# Reshaping a minibinder against a DUF2442 domain

The target, a bacterial DUF2442 domain-containing protein: MDLIPKVVQAVAGENFTVYAYFSDGTIRLLDAKPLLEKGGVFAPLQDAEFFSQRLTVLNDTVAWDVNGDRDPCACVDLDPCEIYESCPAVADPLREVI

The starting binder, 74 residues long: SIEELKAALKLFTAVKHLFKENPGAMKDAPKDIMRELRETRHEIKELAFEGNEEAKELLKEFQELFKEFMELIQ

Predicted structure:
């Protein structure tokens, strides 16, 4: 059992949301809108195309690949503990599409 | 400030060495340690994105330290 939750996949949802898939099989739904309000390094996420196109996993967590080169140093990444503990667990959205 | 963030790098480097000598110490507060590391890295990252060249170099050093902590807590 990992002491820190580990994200293995991140999928963009509607309206600036992220489905974070953890290594233990749990899926958490993150509402990223509060992050967009912080500005600074988060400002690029306000662009819906950037939000969906740059979303990835770096540093074992939800991240946005700002420079397009998958640099874990330059990316914008989130605390996986905050996602795991604070976001609601949800069913896999890729299995519920009709 | 950049000087405070450089001091934080030195502090966390010392903490890393302590945890290498006492591996059990990480068990009690791994989330708190990683949270502090992320908060510090965020401050460095904001300065780097604003164009501070010292912060860009500091961010590279801090990222390597960050990786070492991630390995220690596994």
């Amino acid at each position: 059992m990992d002491l820190i939750p580990k994200v293995v996949q991140a999928v963009a949802g509607e309206n600036f949301t992220v489905y974070a898939y953890f290594s233990d099989g749990t899926i958490r739904l993150l509402d990223a809108k509060p992050l967009l309000e912080k500005g600074g390094v988060f400002a690029p996420l306000q662009d819906a195309e950037f939000f969906s196109q740059r979303l990835t996993v770096l540093n074992d967590t939800v991240a946005w690949d700002v420079n397009g080169d998958r640099d874990p140093c330059a990316c914008v990444d989130l605390d996986p503990c905050e996602i795991y503990e604070s976001c609601p667990a949800v069913a896999d959205p890729l299995r519920e599409v009709i | 400030s950049i000087e405070e963030l450089k001091a934080a790098l030195k502090l966390f480097t010392a903490v890393k060495h302590l945890f290498k000598e006492n591996p059990g110490a990480m068990k009690d507060a791994p989330k708190d340690i990683m949270r502090e590391l992320r908060e510090t890295r965020h401050e460095i990252k904001e300065l780097a994105f604003e164009g501070n060249e010292e912060a860009k170099e500091l961010l590279k050093e801090f990222q390597e330290l960050f990786k070492e902590f991630m390995e220690l807590i596994q």

The site combined an acidic stretch of the target (Asp77, Asp79, Glu85), hydrophobic side chains (Leu3, Ile4, Val41, Phe42) and the region around Asn59 and Cys73. The binder met it with its second and third helices. Nothing was assayed: all structures and effects on binding were predicted by a model.

Each mutant was built on, and compared with, the best binder so far, called the working design.

## Phenylalanine 19 to alanine, alanine 29 to asparagine, phenylalanine 49 to tryptophan, glutamine 63 to alanine

Phe19 and Ala29 had no lasting target contact. Phe49 lay against target Val41, while Gln63 touched target Cys73 and hydrogen-bonded to Asn59.

Modeling suggested that the binder lost much of its affinity. Trp49 additionally reached target Gly40 and Pro44, but hydrogen bonds from positions 63 and 46 disappeared. Alanine may have been too small at 63, although the mutations could not be judged separately.

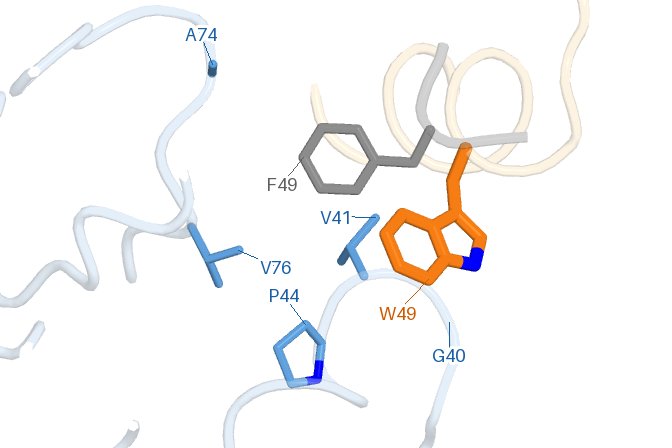
Phenylalanine 49 to tryptophan near target Gly40, Val41 and Pro44, with the old side chain gray, the new one orange and target residues blue. The close-ups each come from a single predicted structure, whose polar contacts are dashed; the text follows the consensus of the predictions, so the two can differ.

## Proline 30 to serine, arginine 38 to glutamine, leucine 59 to lysine

Pro30, Arg38 and Leu59 rested on target Leu3, Asp79 and Cys73, respectively.

This mutant was predicted to engage the target far less tightly. Ser30 only grazed the target, while Gln38 and Lys59 kept their partners. Removing a positive charge beside the acidic stretch was one plausible cost.

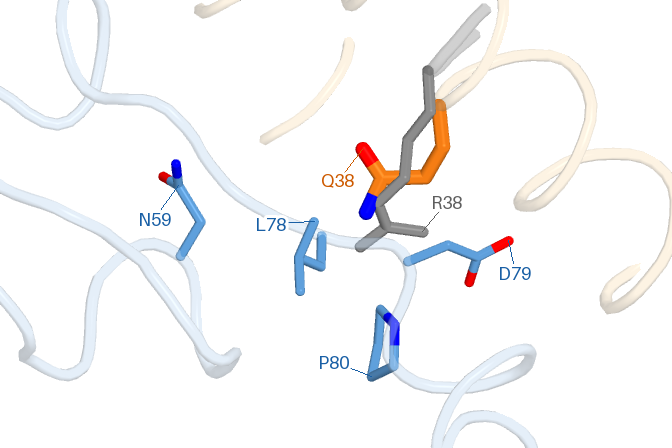
Arginine 38 to glutamine near target Leu78 and Asp79.

## Proline 30 to lysine, lysine 45 to arginine, glutamate 46 to arginine, leucine 59 to asparagine

Pro30 touched target Leu3, and Leu59 touched target Cys73. Lys45 and Glu46 hydrogen-bonded to the target backbone at Cys75 and Val41, respectively.

The expected effect on affinity was strongly detrimental. The model could not place this mutant reliably, so no contacts were available to explain the loss.

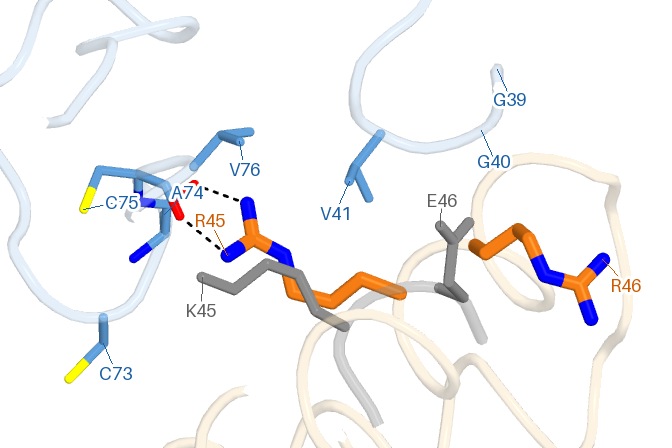
Lysine 45 to arginine and glutamate 46 to arginine near target Val41 and Cys75.

## Lysine 27 to arginine, lysine 31 to arginine, phenylalanine 49 to tryptophan, lysine 67 to glutamine

Lys27 and Lys67 lacked steady partners. Lys31 touched target Ile4 and Cys81 and formed a salt bridge with Glu85, while Phe49 met target Val41.

Following these mutations, predicted binding was enhanced, and the mutant became the working design. Arg31 kept the salt bridge and added a hydrogen bond to the backbone of target Leu3, as arginine's broad guanidinium group can. Arg27 brushed target Leu3, Trp49 extended to target Gly40 and Pro44, and Gln67 hydrogen-bonded to target Asn59. Any of these could have helped.

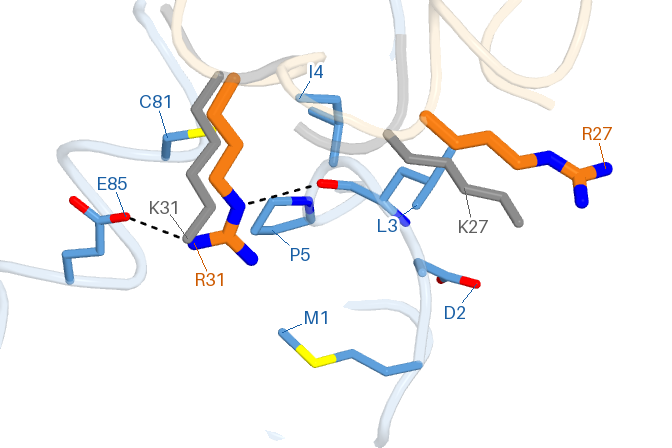
Lysine 31 to arginine and lysine 27 to arginine near target Leu3, Ile4 and Glu85.

## Arginine 38 to valine, histidine 42 to methionine

Arg38 lay against target Asp79, and His42 skimmed target Val41 and Phe42.

Modeling indicated a large loss of affinity. Met42 settled on target Phe42 and Val38 still met Asp79, but the binder's Met70 left target Asn59. A short, uncharged valine was probably a poor neighbor for aspartate.

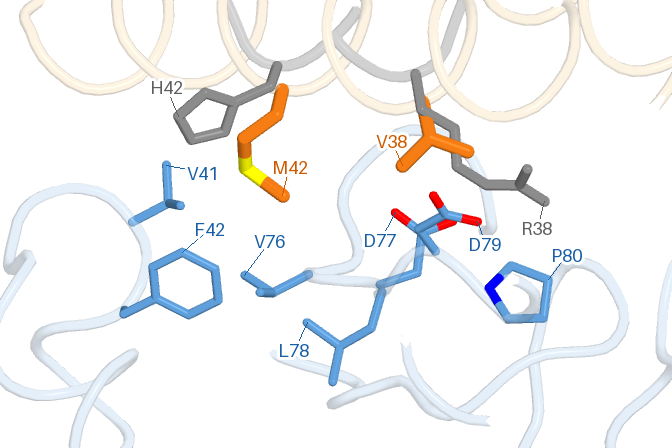
Arginine 38 to valine and histidine 42 to methionine near target Phe42, Asp77 and Asp79.

## Glutamine 63 to arginine, phenylalanine 66 to leucine, isoleucine 73 to tyrosine

Gln63 and Phe66 both contacted target Asn59, the former through a hydrogen bond. Ile73 touched target Ile4.

The mutant was expected to bind much less tightly than the working design. Arg63 gained a salt bridge to target Asp71, and Leu66 shifted to target Pro72 and Cys73. However, Tyr73 found no steady partner and Lys45 lost its polar contacts, suggesting that the new bridge could not offset disruption elsewhere.

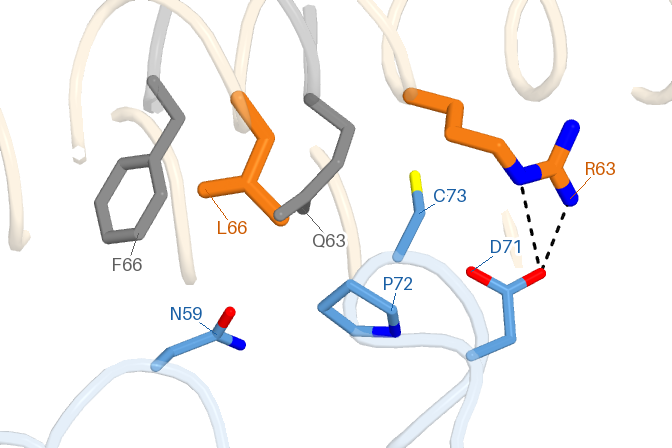
Glutamine 63 to arginine and phenylalanine 66 to leucine near target Asn59, Asp71 and Cys73.

## Glutamate 46 to aspartate, glutamate 50 to glutamine

Glu46 lay on target Val41 and hydrogen-bonded to its backbone, whereas Glu50 had no regular partner.

The computed effect on affinity was severely detrimental. Asp46 touched only target Gly40, and Gln50 stayed unengaged. Aspartate, one carbon shorter, apparently could not make a hydrogen bond that mattered in this design. Lys45 also lost its salt bridge to target Asp77.

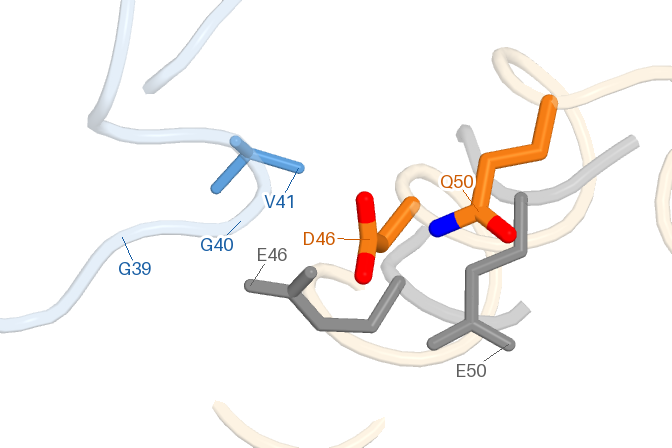
Glutamate 46 to aspartate and glutamate 50 to glutamine near target Gly40 and Val41.

## Leucine 59 to phenylalanine, glutamine 63 to phenylalanine

Both original residues touched target Cys73, and Gln63 also hydrogen-bonded to target Asn59.

Predicted binding was sharply reduced. Phe59 added target Ala74 and Phe63 added target Pro72, but Lys45 lost its salt bridge and Glu46 its hydrogen bond. Neighboring rings may have crowded this corner and shifted the binder.

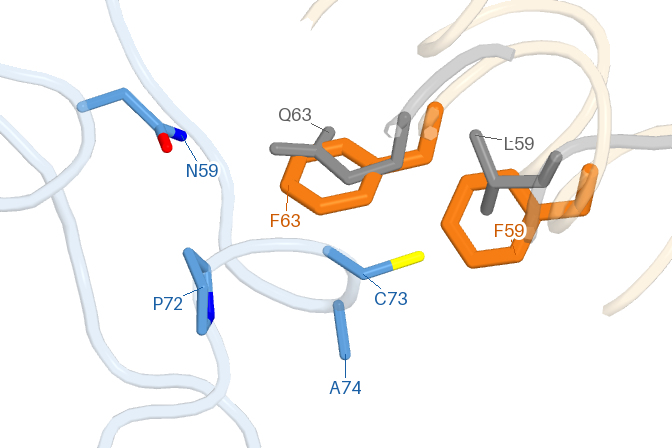
Glutamine 63 to phenylalanine and leucine 59 to phenylalanine near target Pro72, Cys73 and Ala74.

## Arginine 31 to tryptophan, arginine 41 to methionine

Arg31 bound target Glu85 and the Leu3 backbone, while Arg41 paired with target Asp77.

Modeling suggested that the binder lost affinity. Trp31 retained only target Cys81, and Met41 had no stable contact. Giving up the salt bridges was the likely cause.

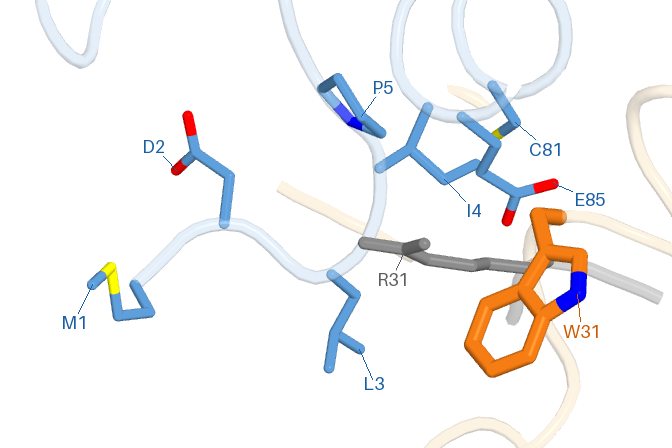
Arginine 31 to tryptophan near target Leu3, Cys81 and Glu85.

## Proline 30 to phenylalanine, lysine 45 to methionine, glutamine 63 to phenylalanine

Pro30 touched target Leu3. Lys45 bound target Asp77 and the Cys75 backbone, and Gln63 hydrogen-bonded to target Asn59.

This mutant was predicted to engage the target more tightly and became the working design. Phe30 covered target Leu3 and Ile4, Met45 lay among target Val41, Ala74 and Cys75, and Phe63 spanned target Asn59, Pro72 and Cys73. Nonpolar packing seemingly outweighed the lost polar contacts, including Glu46's hydrogen bond. Phe63 was evidently acceptable in this combination, which retained Leu59.

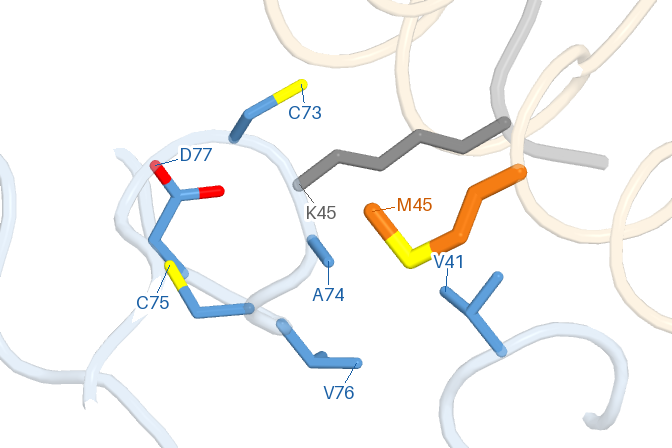
Lysine 45 to methionine near target Val41, Ala74 and Cys75.

## Phenylalanine 30 to alanine, glutamate 46 to aspartate

Phe30 covered target Leu3 and Ile4, while Glu46 now touched only target Gly40.

The expected effect on affinity was beneficial, and both mutations were carried forward. Ala30 kept target Leu3 and Asp46 kept target Gly40. Arg31 regained target Ile4, His42 met target Phe42, and Arg35 formed a salt bridge with target Asp79. The smaller residues perhaps let the helix settle better. Unlike before, shortening Glu46 sacrificed no hydrogen bond.

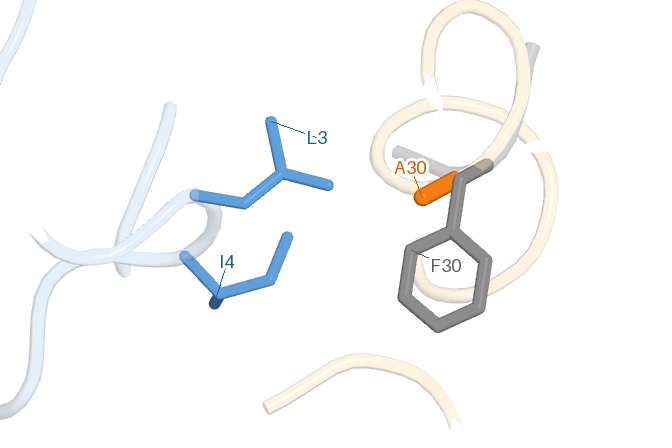
Phenylalanine 30 to alanine near target Leu3 and Ile4.

## Arginine 27 to aspartate, histidine 42 to tryptophan, aspartate 46 to methionine, tryptophan 49 to valine

Arg27 touched target Leu3, and Asp46 target Gly40. His42 lay on target Val41 and Phe42 and hydrogen-bonded to Asp77. Trp49 covered target Val41 and Val66.

Following these mutations, modeled binding was greatly reduced. Asp27, Trp42 and Met46 preserved the old contacts, but Val49 no longer held the target. Losing the large ring probably hurt, as might adding negative charge against an acidic protein.

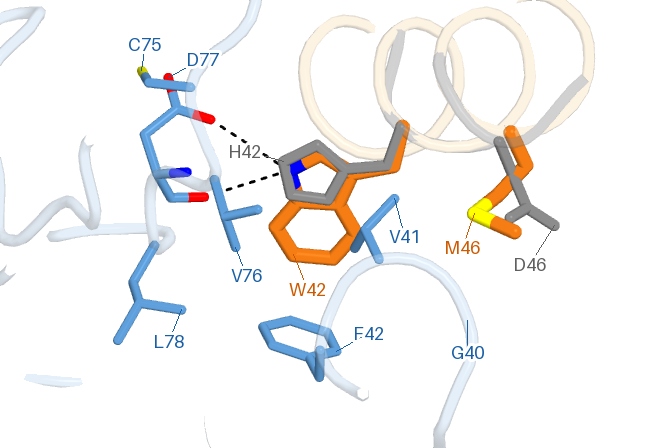
Histidine 42 to tryptophan and aspartate 46 to methionine near target Val41, Phe42 and Asp77.

## Leucine 9 to histidine, glutamate 50 to glutamine

Neither Leu9, in the first helix, nor Glu50 had a steady target contact.

Modeling suggested that the binder roughly retained its affinity, and the working design stayed unchanged. Neither replacement engaged the target. This hinted that Asp46, rather than Gln50, had caused the earlier loss when they were paired.

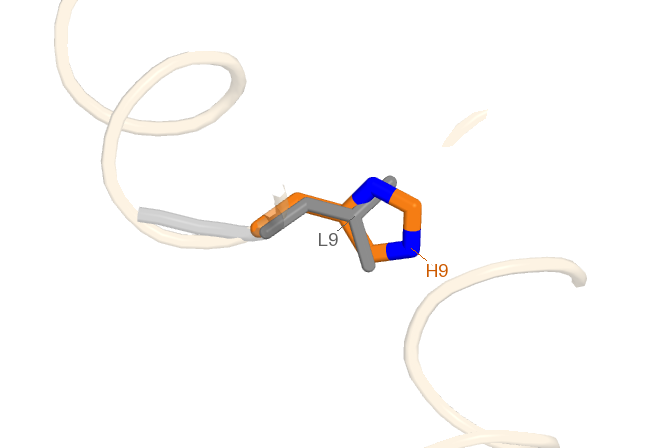
Leucine 9 to histidine, with no target residue near enough to draw.

## Arginine 27 to histidine, leucine 59 to tyrosine

Arg27 rested on target Leu3, and Leu59 on target Cys73.

The mutant was predicted to bind less tightly. His27 kept its partner, and Tyr59 added hydrogen bonds to the target backbone at Cys73 and Ala74, yet His42 lost target Phe42. The contacts did not clearly explain the decline, though rings at both 59 and 63 had fared poorly before.

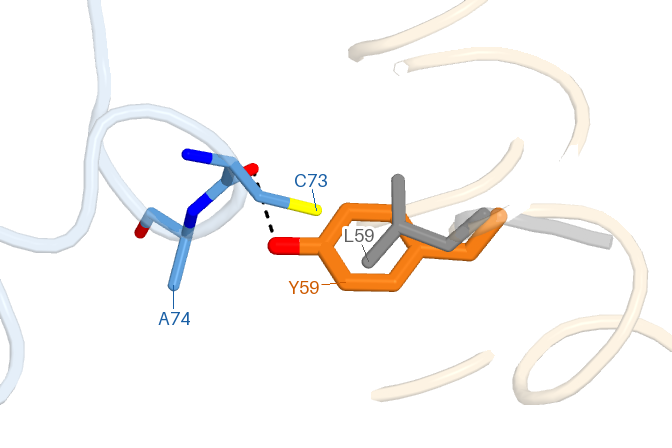
Leucine 59 to tyrosine near target Cys73 and Ala74.

## Arginine 31 to asparagine, arginine 38 to glutamine, arginine 41 to methionine

Arg31 paired with target Glu85, and Arg38 and Arg41 with target Asp77. Arg41 also hydrogen-bonded to the target backbone at Cys73 and Cys75.

The computed effect on affinity was strongly detrimental. No trustworthy binding arrangement emerged, plausibly because so much of the charge complementing the acidic stretch was gone.

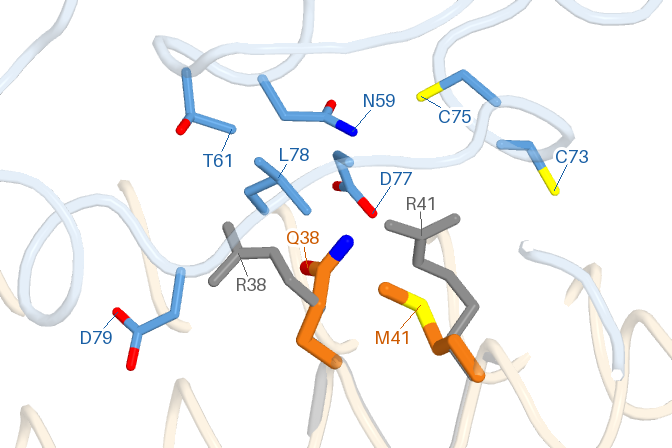
Arginine 38 to glutamine and arginine 41 to methionine, overlaid on the earlier design's pose, near target Cys75, Asp77 and Asp79.

## Arginine 31 to tyrosine, phenylalanine 66 to tyrosine

Arg31 linked target Leu3, Ile4, Cys81 and Glu85, while Phe66 lay against target Asn59.

Predicted binding was greatly reduced. Tyr31 kept only target Cys81, and Tyr66 scarcely reached target Asn59. As with tryptophan, a ring at 31 apparently could not replace arginine's salt bridge and backbone hydrogen bond.

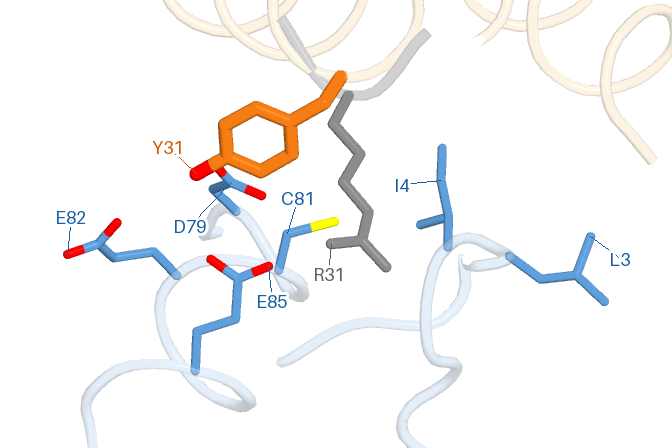
Arginine 31 to tyrosine near target Leu3, Cys81 and Glu85.

## Arginine 27 to serine, arginine 38 to alanine, phenylalanine 63 to arginine, phenylalanine 66 to leucine

Arg27 touched target Leu3, and Arg38 ran along target Asp77, Leu78 and Asp79. Phe63 covered target Pro72 and Cys73, and Phe66 met target Asn59.

Modeling indicated a steep loss of affinity. Ser27 lost contact and Ala38 only brushed target Asp77, while Leu66 moved to target Pro72 and Cys73. Arg63 again paired with target Asp71, which seemingly could not repay the lost packing and Arg38 salt bridge.

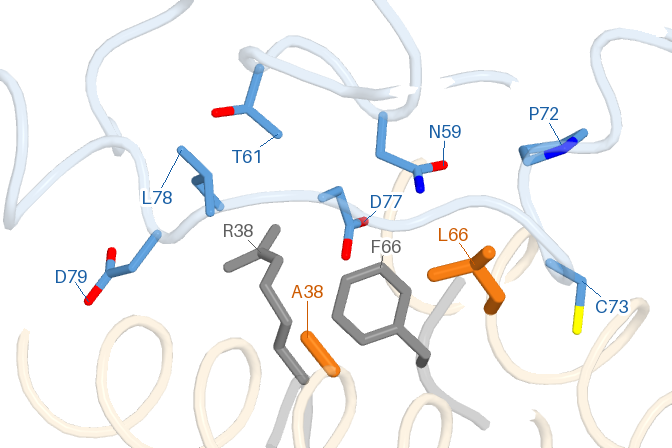
Arginine 38 to alanine and phenylalanine 66 to leucine near target Asn59, Pro72 and Asp77.

## The final design and what the target favored

The best design carried Arg27, Ala30, Arg31, Met45, Asp46, Trp49, Phe63 and Gln67 as changes from the start. It was predicted to bind far better than the starting binder, with a confidently modeled interface.

Its sequence: SIEELKAALKLFTAVKHLFKENPGAMRDAARDIMRELRETRHEIMDLAWEGNEEAKELLKEFFELFQEFMELIQ

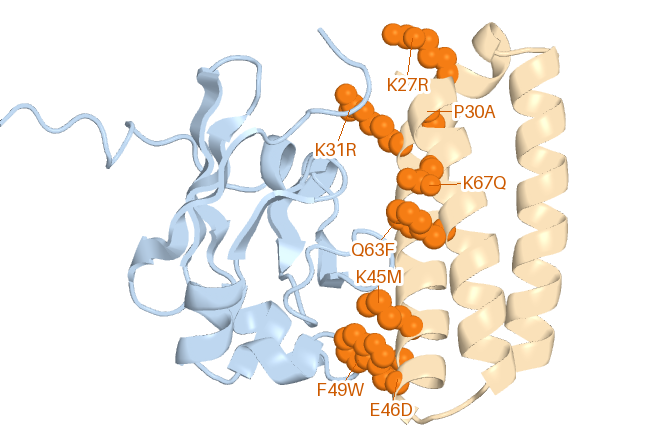
The final complex, with the target pale blue, the binder pale orange and side chains differing from the start as orange spheres.

Because mutations came in groups, lessons about single positions remained inferences. The predictions favored arginines along the binder's second helix: 31 for target Glu85 and the Leu3 backbone, 38 and 41 for target Asp77, and 35 for target Asp79. His42 added hydrogen bonds to target Asp77.

Beside these charges, they favored nonpolar packing: methionine at 45 and a large ring at 49 around target Val41, leucine at 59 and phenylalanine at 63 on target Cys73, and Phe66, Met70 and Ile73 against target Asn59 and Ile4. Small residues suited 30 and 46, the latter only once its backbone hydrogen bond was already gone.

The predictions argued against uncharged replacements at 31, 38 or 41, shrinking 49, and placing rings at both 59 and 63. Arginine at 63 also appeared only in poorer mutants, despite its new salt bridge.